# Nanobody mutants against a bacterial DUF2200 domain-containing protein

Target, a bacterial DUF2200 domain-containing protein: MHRLFTMSFATIYPLYVQKVERKGHTREELNEVLEWLTGFDEAALERHIAAGTTVQELFEDAQLNPNASLITGVICGIRVEEIEDPLMQKIRYMDKLVDELARGKKMTSILRAA

Starting nanobody, numbered sequentially along its chain: QLQLVETGGGLVKPGGSLRLSCVVSGFDFDAAVMAWVRQAPGKELEWVSSIIILLNITYYEDSVKGRFTISTDNAKNTLYLQMSSLKPEDTAVYYCARPPDPWYVFSVGPHHWGQGTQVTVSS

Computed backbone of the complex, before any changes:
Amino acid sequence: MHRLFTMSFATIYPLYVQKVERKGHTREELNEVLEWLTGFDEAALERHIAAGTTVQELFEDAQLNPNASLITGVICGIRVEEIEDPLMQKIRYMDKLVDELARGKKMTSILRAA
Amino acid sequence: QLQLVETGGGLVKPGGSLRLSCVVSGFDFDAAVMAWVRQAPGKELEWVSSIIILLNITYYEDSVKGRFTISTDNAKNTLYLQMSSLKPEDTAVYYCARPPDPWYVFSVGPHHWGQGTQVTVSS
Repeated sequence: MHRLFTMSFATIYPLYVQKVERKGHTREELNEVLEWLTGFDEAALERHIAAGTTVQELFEDAQLNPNASLITGVICGIRVEEIEDPLMQKIRYMDKLVDELARGKKMTSILRAA
Repeated sequence: QLQLVETGGGLVKPGGSLRLSCVVSGFDFDAAVMAWVRQAPGKELEWVSSIIILLNITYYEDSVKGRFTISTDNAKNTLYLQMSSLKPEDTAVYYCARPPDPWYVFSVGPHHWGQGTQVTVSS
């Protein structure tokens, strides 16, 4: 098991906030993306951050959006649809959507619809 | 052009101390993840320590915890590894490395790296 899966979501979340805010997007928009992907509401996200929930535990608890499989493309040199490890793929789905928000893609495009 | 230049290696007796430095250029150091990795003679690369610079969050391989300290001087674009209580098994070439994102903080790659600096711990 990758040691990175024990990294807390509380470590990652502020990096995502910085990434989107420096591009003129809001924490509220970031939370909307994360809620869409994970199925958590705002209170559940806050609870996981406060509790120091690991990334592995976060995705074990999540009800991944059924349209997550429509997330394709490259993040950090890797095509997300080609990732074999299911947990790593979920992590990279999250990365990909946050990157799209930071790049100014419209919310209606980020939140995949069938 | 991304560059990573390590200095500060040398010969030291067991129990001694060294500080390694890595001067970097070609990327936004303040927003980076940085790491130290090492390779002992005849061994594979081993991750040693990482830092998420924005948050000043540090990680250490178990065998160096309490003996090594990773730090930065952001004004000088410089990464440090302060090594103390050195042991013969710490003998290695030490590389300054730049992980591509925070998910690689425990990994030996895929990173960009410098040329390395030799640390030898011997009586």

All structures and binding outcomes here are computed predictions, not measurements.

## 1. D101S+F106G

Consider D101S+F106G in CDR3, with the starting nanobody as the template. Does it raise, lower, or preserve binding?

Prediction: It lowers binding sharply, and no reliable pose emerges. The replacements remove binder D101's salt bridge to target R92 and the F106 ring that rests on target R3 and L4. This mutant alone cannot separate their effects.

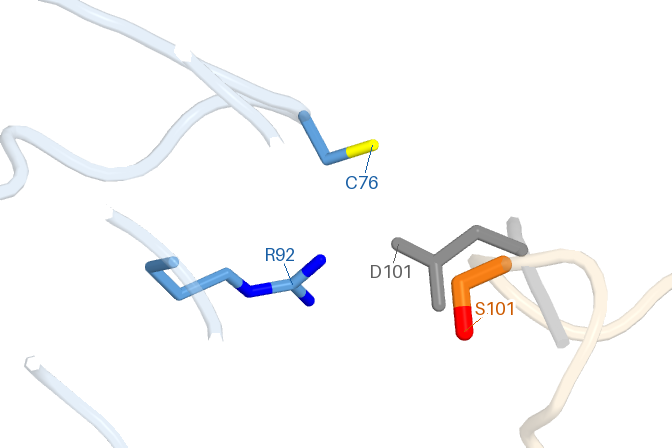
D101S overlaid on the template's pose near target C76 and R92, with the old side chain gray, the new one orange and target residues blue. Only one of the repeated predictions is pictured each time, with dashes for its possible hydrogen bonds; some don't hold up in repeat predictions, and the text doesn't count them.

## 2. P100V+Y104V

Does P100V+Y104V in CDR3 sacrifice binding strength?

Prediction: Yes, a great deal. In the template, P100 grazes target C76 and Y104 hydrogen-bonds to target R92. Valine offers neither proline's backbone constraint nor tyrosine's hydroxyl, so either loss could matter. The mutant's own contacts are uncertain.

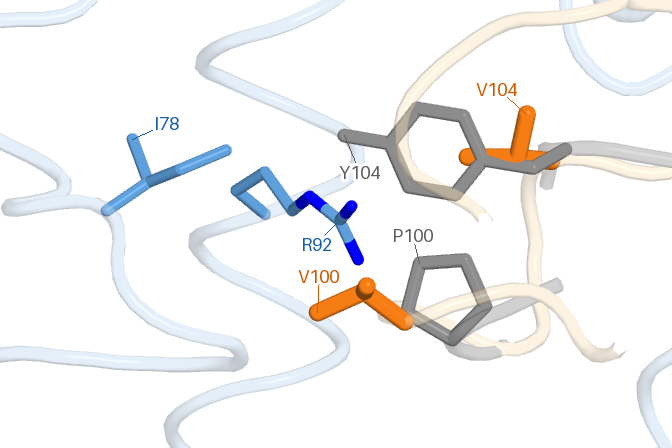
P100V+Y104V overlaid on the template's pose, with target I78 and R92.

## 3. L54E+Y59I

Is L54E+Y59I in CDR2 something I'd regret ordering, binding-wise?

Prediction: Probably; binding gets much worse. Binder L54 lies against target L15 and Q18, while Y59 only skims target M7 and T11. A charge beside hydrophobic L15 may be costly, but there is no dependable pose to confirm this.

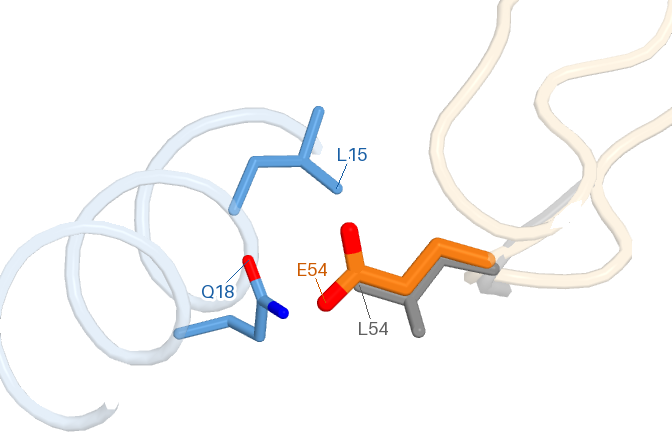
L54E overlaid on the template's pose, with target L15 and Q18.

## 4. F106W

Does F106W strengthen binding to the target?

Prediction: No, binding gets far weaker, and the nanobody cannot be placed with confidence. Aromatic character alone is evidently insufficient: tryptophan's larger ring may not fit where binder F106 meets target R3 and L4.

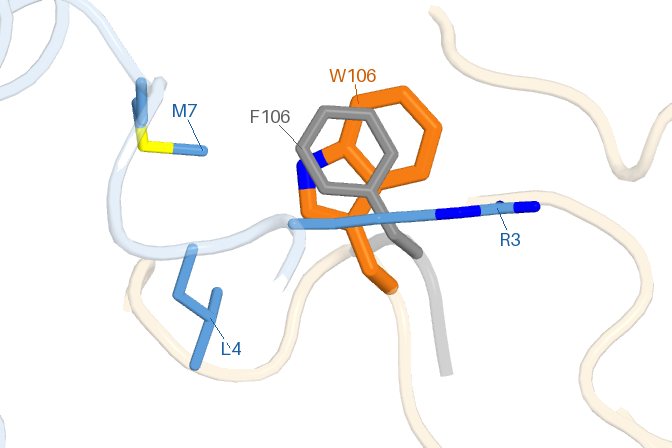
F106W with target R3, L4 and M7.

## 5. D101S

Tell me plainly: does D101S alone help or harm binding?

Prediction: It helps greatly, and this mutant becomes the template. Binder position 101 trades its contact with target C76 and salt bridge to R92 for a hydrogen bond to D95. Removing a negative charge near that aspartate may outweigh the lost bridge.

Binder W103 switches its hydrogen bond from target D95 to Y16, while binder Y104 and F106 gain contact with target C76 and M7, respectively. Mutant 1 differs from this one only by F106G, which implicates the glycine in that loss.

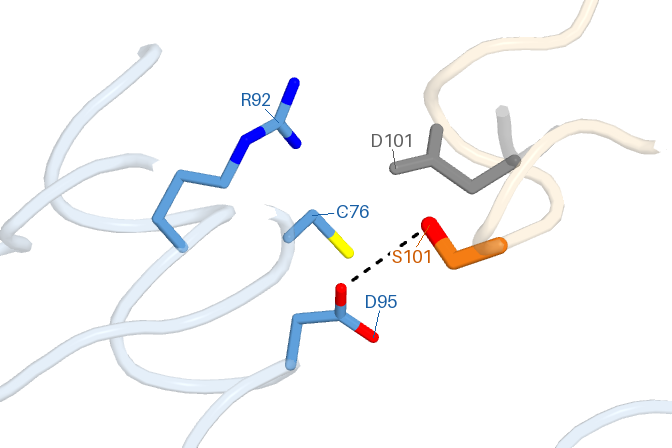
D101S with target C76, R92 and D95.

## 6. P102W+F106K

Consider P102W+F106K in CDR3 of the new template. Does it raise, lower, or preserve binding?

Prediction: It lowers binding steeply, leaving no trustworthy pose. Binder P102 sits against target L15, and F106 against target R3, L4 and M7. Tryptophan may crowd the first site, while lysine brings a positive charge toward an arginine at the second.

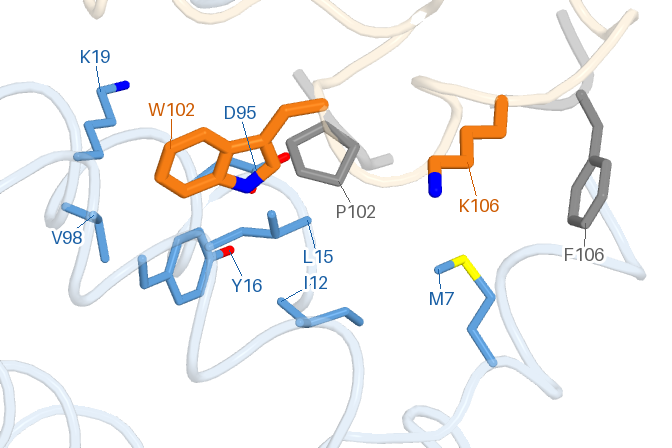
P102W+F106K with target residues including M7, I12, L15 and Y16.

## 7. W103V+Y104I

Does W103V+Y104I in CDR3 sacrifice binding strength?

Prediction: Yes, severely, and the binding geometry becomes uncertain. Binder W103 nestles among target L4, I12, V55, I91 and D95 and hydrogen-bonds to Y16. Valine is probably too small for that pocket, and isoleucine cannot keep binder Y104's hydrogen bond to target R92. Either replacement could contribute.

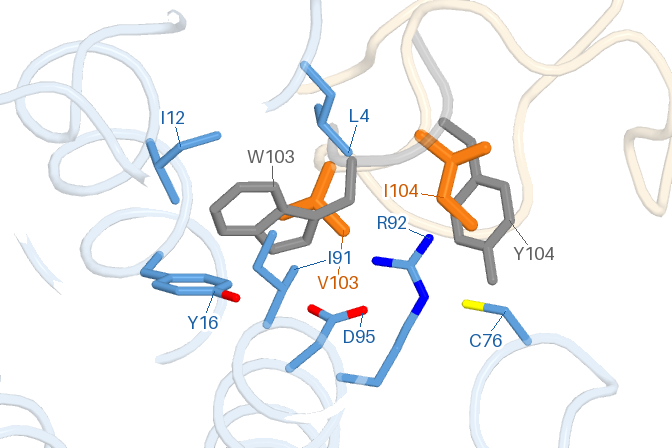
W103V+Y104I overlaid on the template's pose, with target residues including I12, Y16, R92 and D95.

## 8. P100V+P102W

Would I regret ordering P100V+P102W, binding-wise?

Prediction: Probably; binding is far worse. Binder V100 keeps proline's contact with target C76. W102 leaves target L15 for L4, M7, I12, Y16 and I91, taking over the hydrogen bond to Y16. Binder W103 loses that bond and its contacts with target I12 and V55, suggesting that the two tryptophans compete for one pocket.

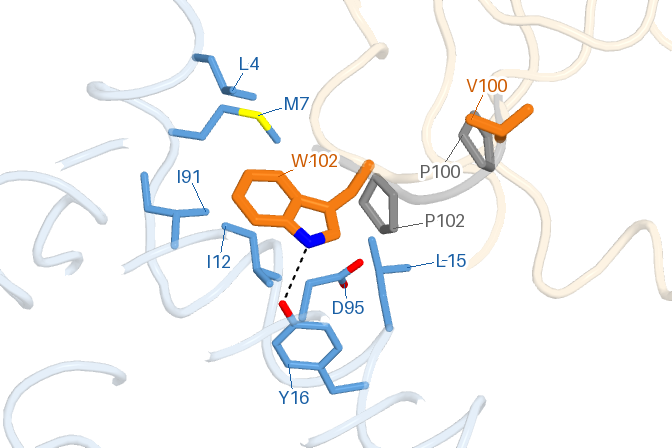
P100V+P102W with target residues including L4, I12, L15 and Y16.

## 9. D28Q+Y59I

Does D28Q+Y59I, spanning CDR1 and CDR2, strengthen binding?

Prediction: No, binding gets much weaker. Binder D28 forms a salt bridge with target R22, which neutral glutamine merely brushes. Position 59 also loses faint contacts with target M7 and T11. The missing charge is a plausible cause, but Y59I also appears in mutant 3 and may share the blame.

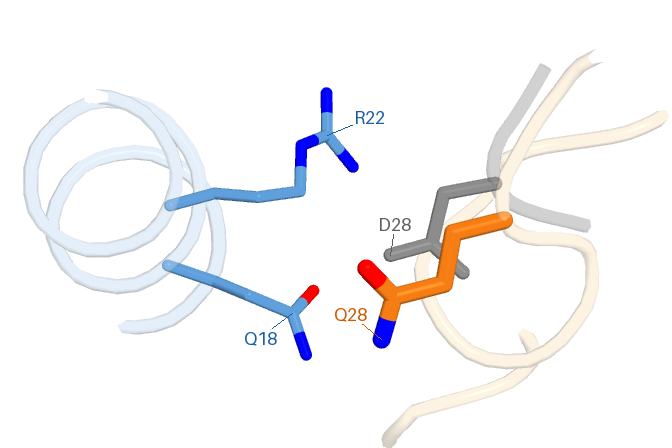
D28Q with target Q18 and R22.

## 10. P102V+Y104W

Plainly put, does P102V+Y104W help or harm binding?

Prediction: It helps greatly, and both replacements join D101S in the template. Binder V102 keeps target L15 and adds I12. W104 gives up the hydrogen bond to target R92 but still lies against C76 and R92, and reaches I78. Binder W103 gains target M94. Fuller hydrophobic packing may explain the gain, though neither replacement is tested alone.

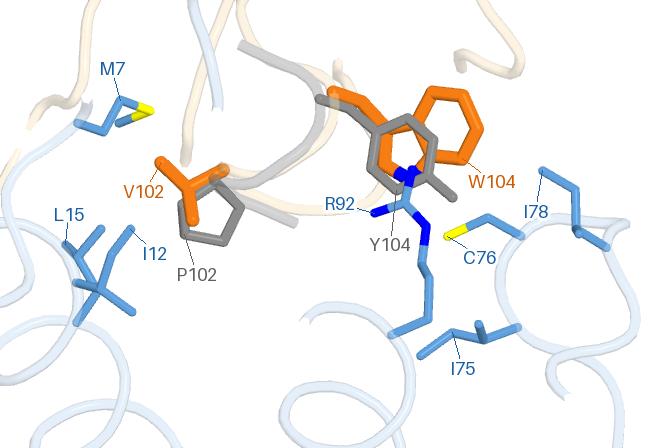
P102V+Y104W with target residues including I12, L15, C76, I78 and R92.

## 11. I52L+F106V

Consider I52L+F106V, in CDR2 and CDR3. Does it raise, lower, or preserve binding?

Prediction: It lowers binding drastically, with no convincing pose. Leucine reshapes the side chain where binder I52 meets target L15, and valine may be too short to span target R3, L4 and M7 as F106 does.

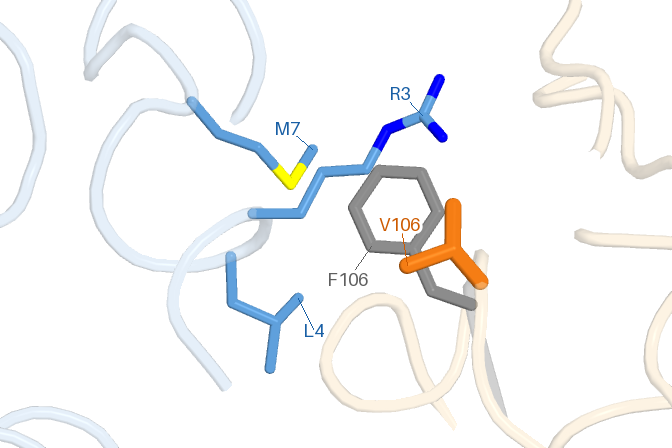
F106V overlaid on the template's pose, with target R3, L4 and M7.

## 12. I52S+F106Q

Does I52S+F106Q sacrifice binding strength?

Prediction: Yes, heavily. Polar side chains replace hydrophobic ones facing target L15, L4 and M7, and probably cover those greasy surfaces poorly. The new contacts cannot be assigned reliably.

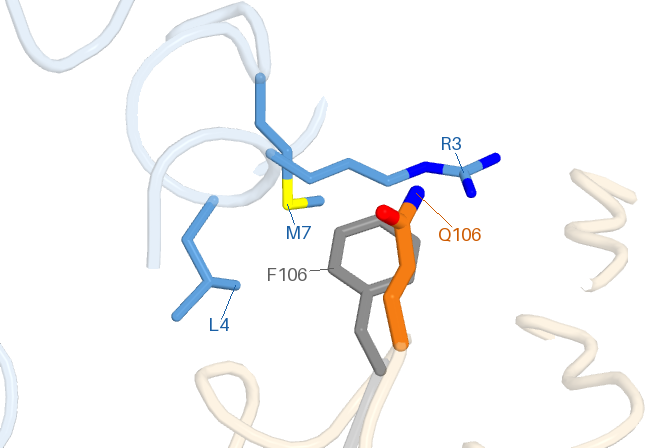
F106Q overlaid on the template's pose, with target R3, L4 and M7.

## 13. S101G+F106H

Is S101G+F106H an order I'd regret?

Prediction: Probably; binding falls a long way and the pose is unresolved. Binder S101 only grazes target D95 in this template, but glycine could loosen the loop. Histidine keeps a ring at 106, yet may be too polar for target L4 and M7.

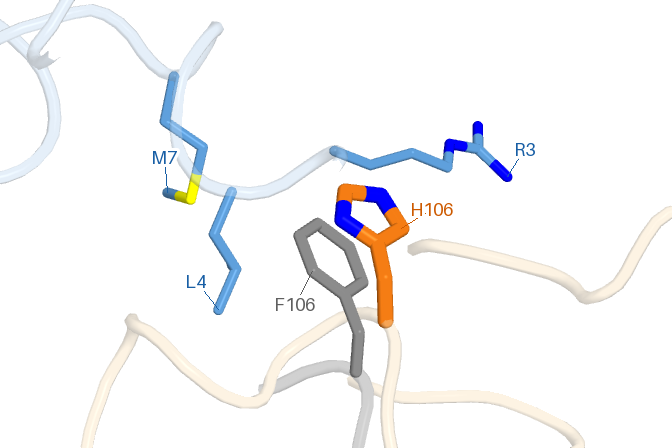
F106H with target R3, L4 and M7.

## 14. L55K+W104A

Does L55K+W104A, in CDR2 and CDR3, strengthen binding?

Prediction: No, binding gets weaker. Binder L55 covers target T11, P14 and L15, whereas lysine only skims A10 and T11. Alanine at 104 loses target C76 and I78 and scarcely reaches R92. Binder F106 also loses target M7.

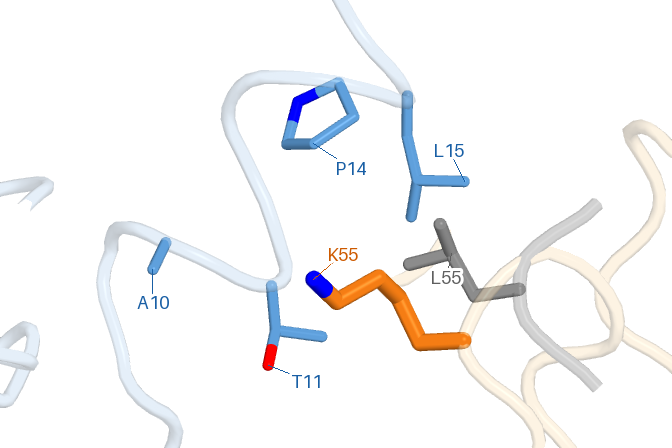
L55K with target A10, T11, P14 and L15.

## 15. W104A

Tell me plainly: does W104A alone help or harm binding?

Prediction: Neither, really, and the template keeps W104. Alanine makes no lasting contact where tryptophan meets target C76, I78 and R92, so the contacts do not explain this tolerance. The result points to L55K as the harmful part of mutant 14, and hints that P102V matters more in mutant 10.

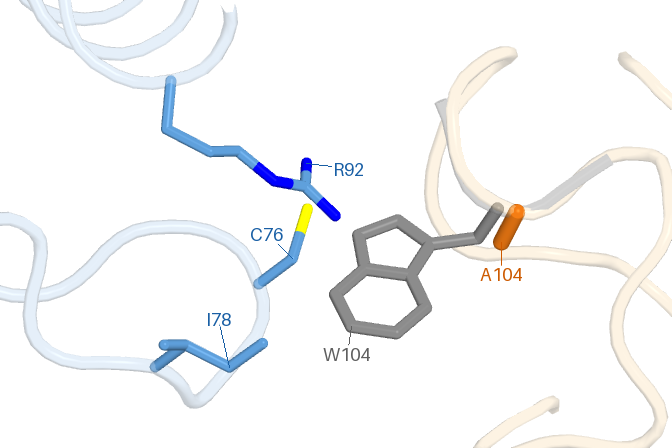
W104A with target C76, I78 and R92.

## 16. A31G

Consider A31G in CDR1. Does it raise, lower, or preserve binding?

Prediction: It roughly preserves binding and is not carried forward. Binder A31 lightly touches target Q18 and R22, so its methyl group probably contributes little. Glycine still brushes Q18, and binder D28 gains a hydrogen bond to that residue.

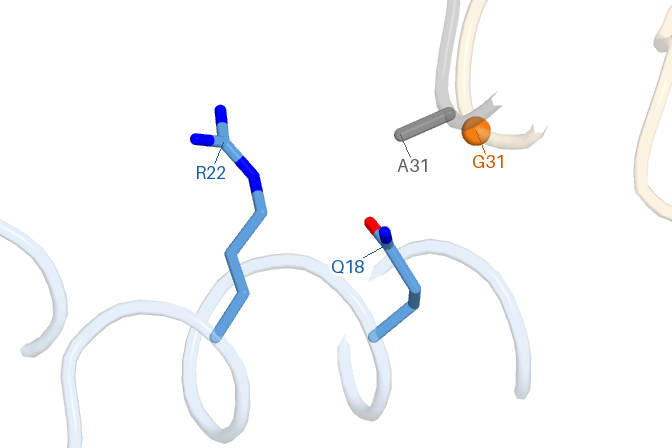
A31G with target Q18 and R22.

## What this target wants from a binder

The best design is mutant 10, carrying D101S+P102V+Y104W. It has a confidently modelled interface and far better predicted binding than the start.

Its sequence: QLQLVETGGGLVKPGGSLRLSCVVSGFDFDAAVMAWVRQAPGKELEWVSSIIILLNITYYEDSVKGRFTISTDNAKNTLYLQMSSLKPEDTAVYYCARPPSVWWVFSVGPHHWGQGTQVTVSS

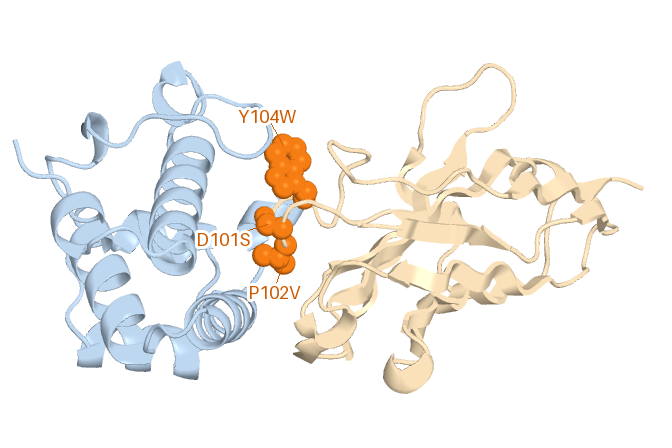
The whole final complex, with the target pale blue, the binder pale orange and the side chains of D101S+P102V+Y104W as orange spheres.

The predictions favor a largely hydrophobic CDR3. Binder W103 fills the pocket lined by target I12, V55, I91 and M94, hydrogen-bonding to Y16 and D95, while binder F106 covers target R3, L4 and M7. Around them, the favored loop has neutral serine at 101 and compact valine at 102, with P100 against target C76 and V105 against target M7. Position 104 accepts tryptophan or alanine in this setting.

Outside CDR3, the predictions favor keeping aliphatic I52, L54 and L55 around target L15, and acidic D28 opposite target R22, though this evidence comes from paired replacements. They argue against aspartate at binder position 101, lysine at 55 and, less certainly, tryptophan at 102. Above all, they favor leaving F106 alone: every mutant that replaces it is predicted to bind far worse.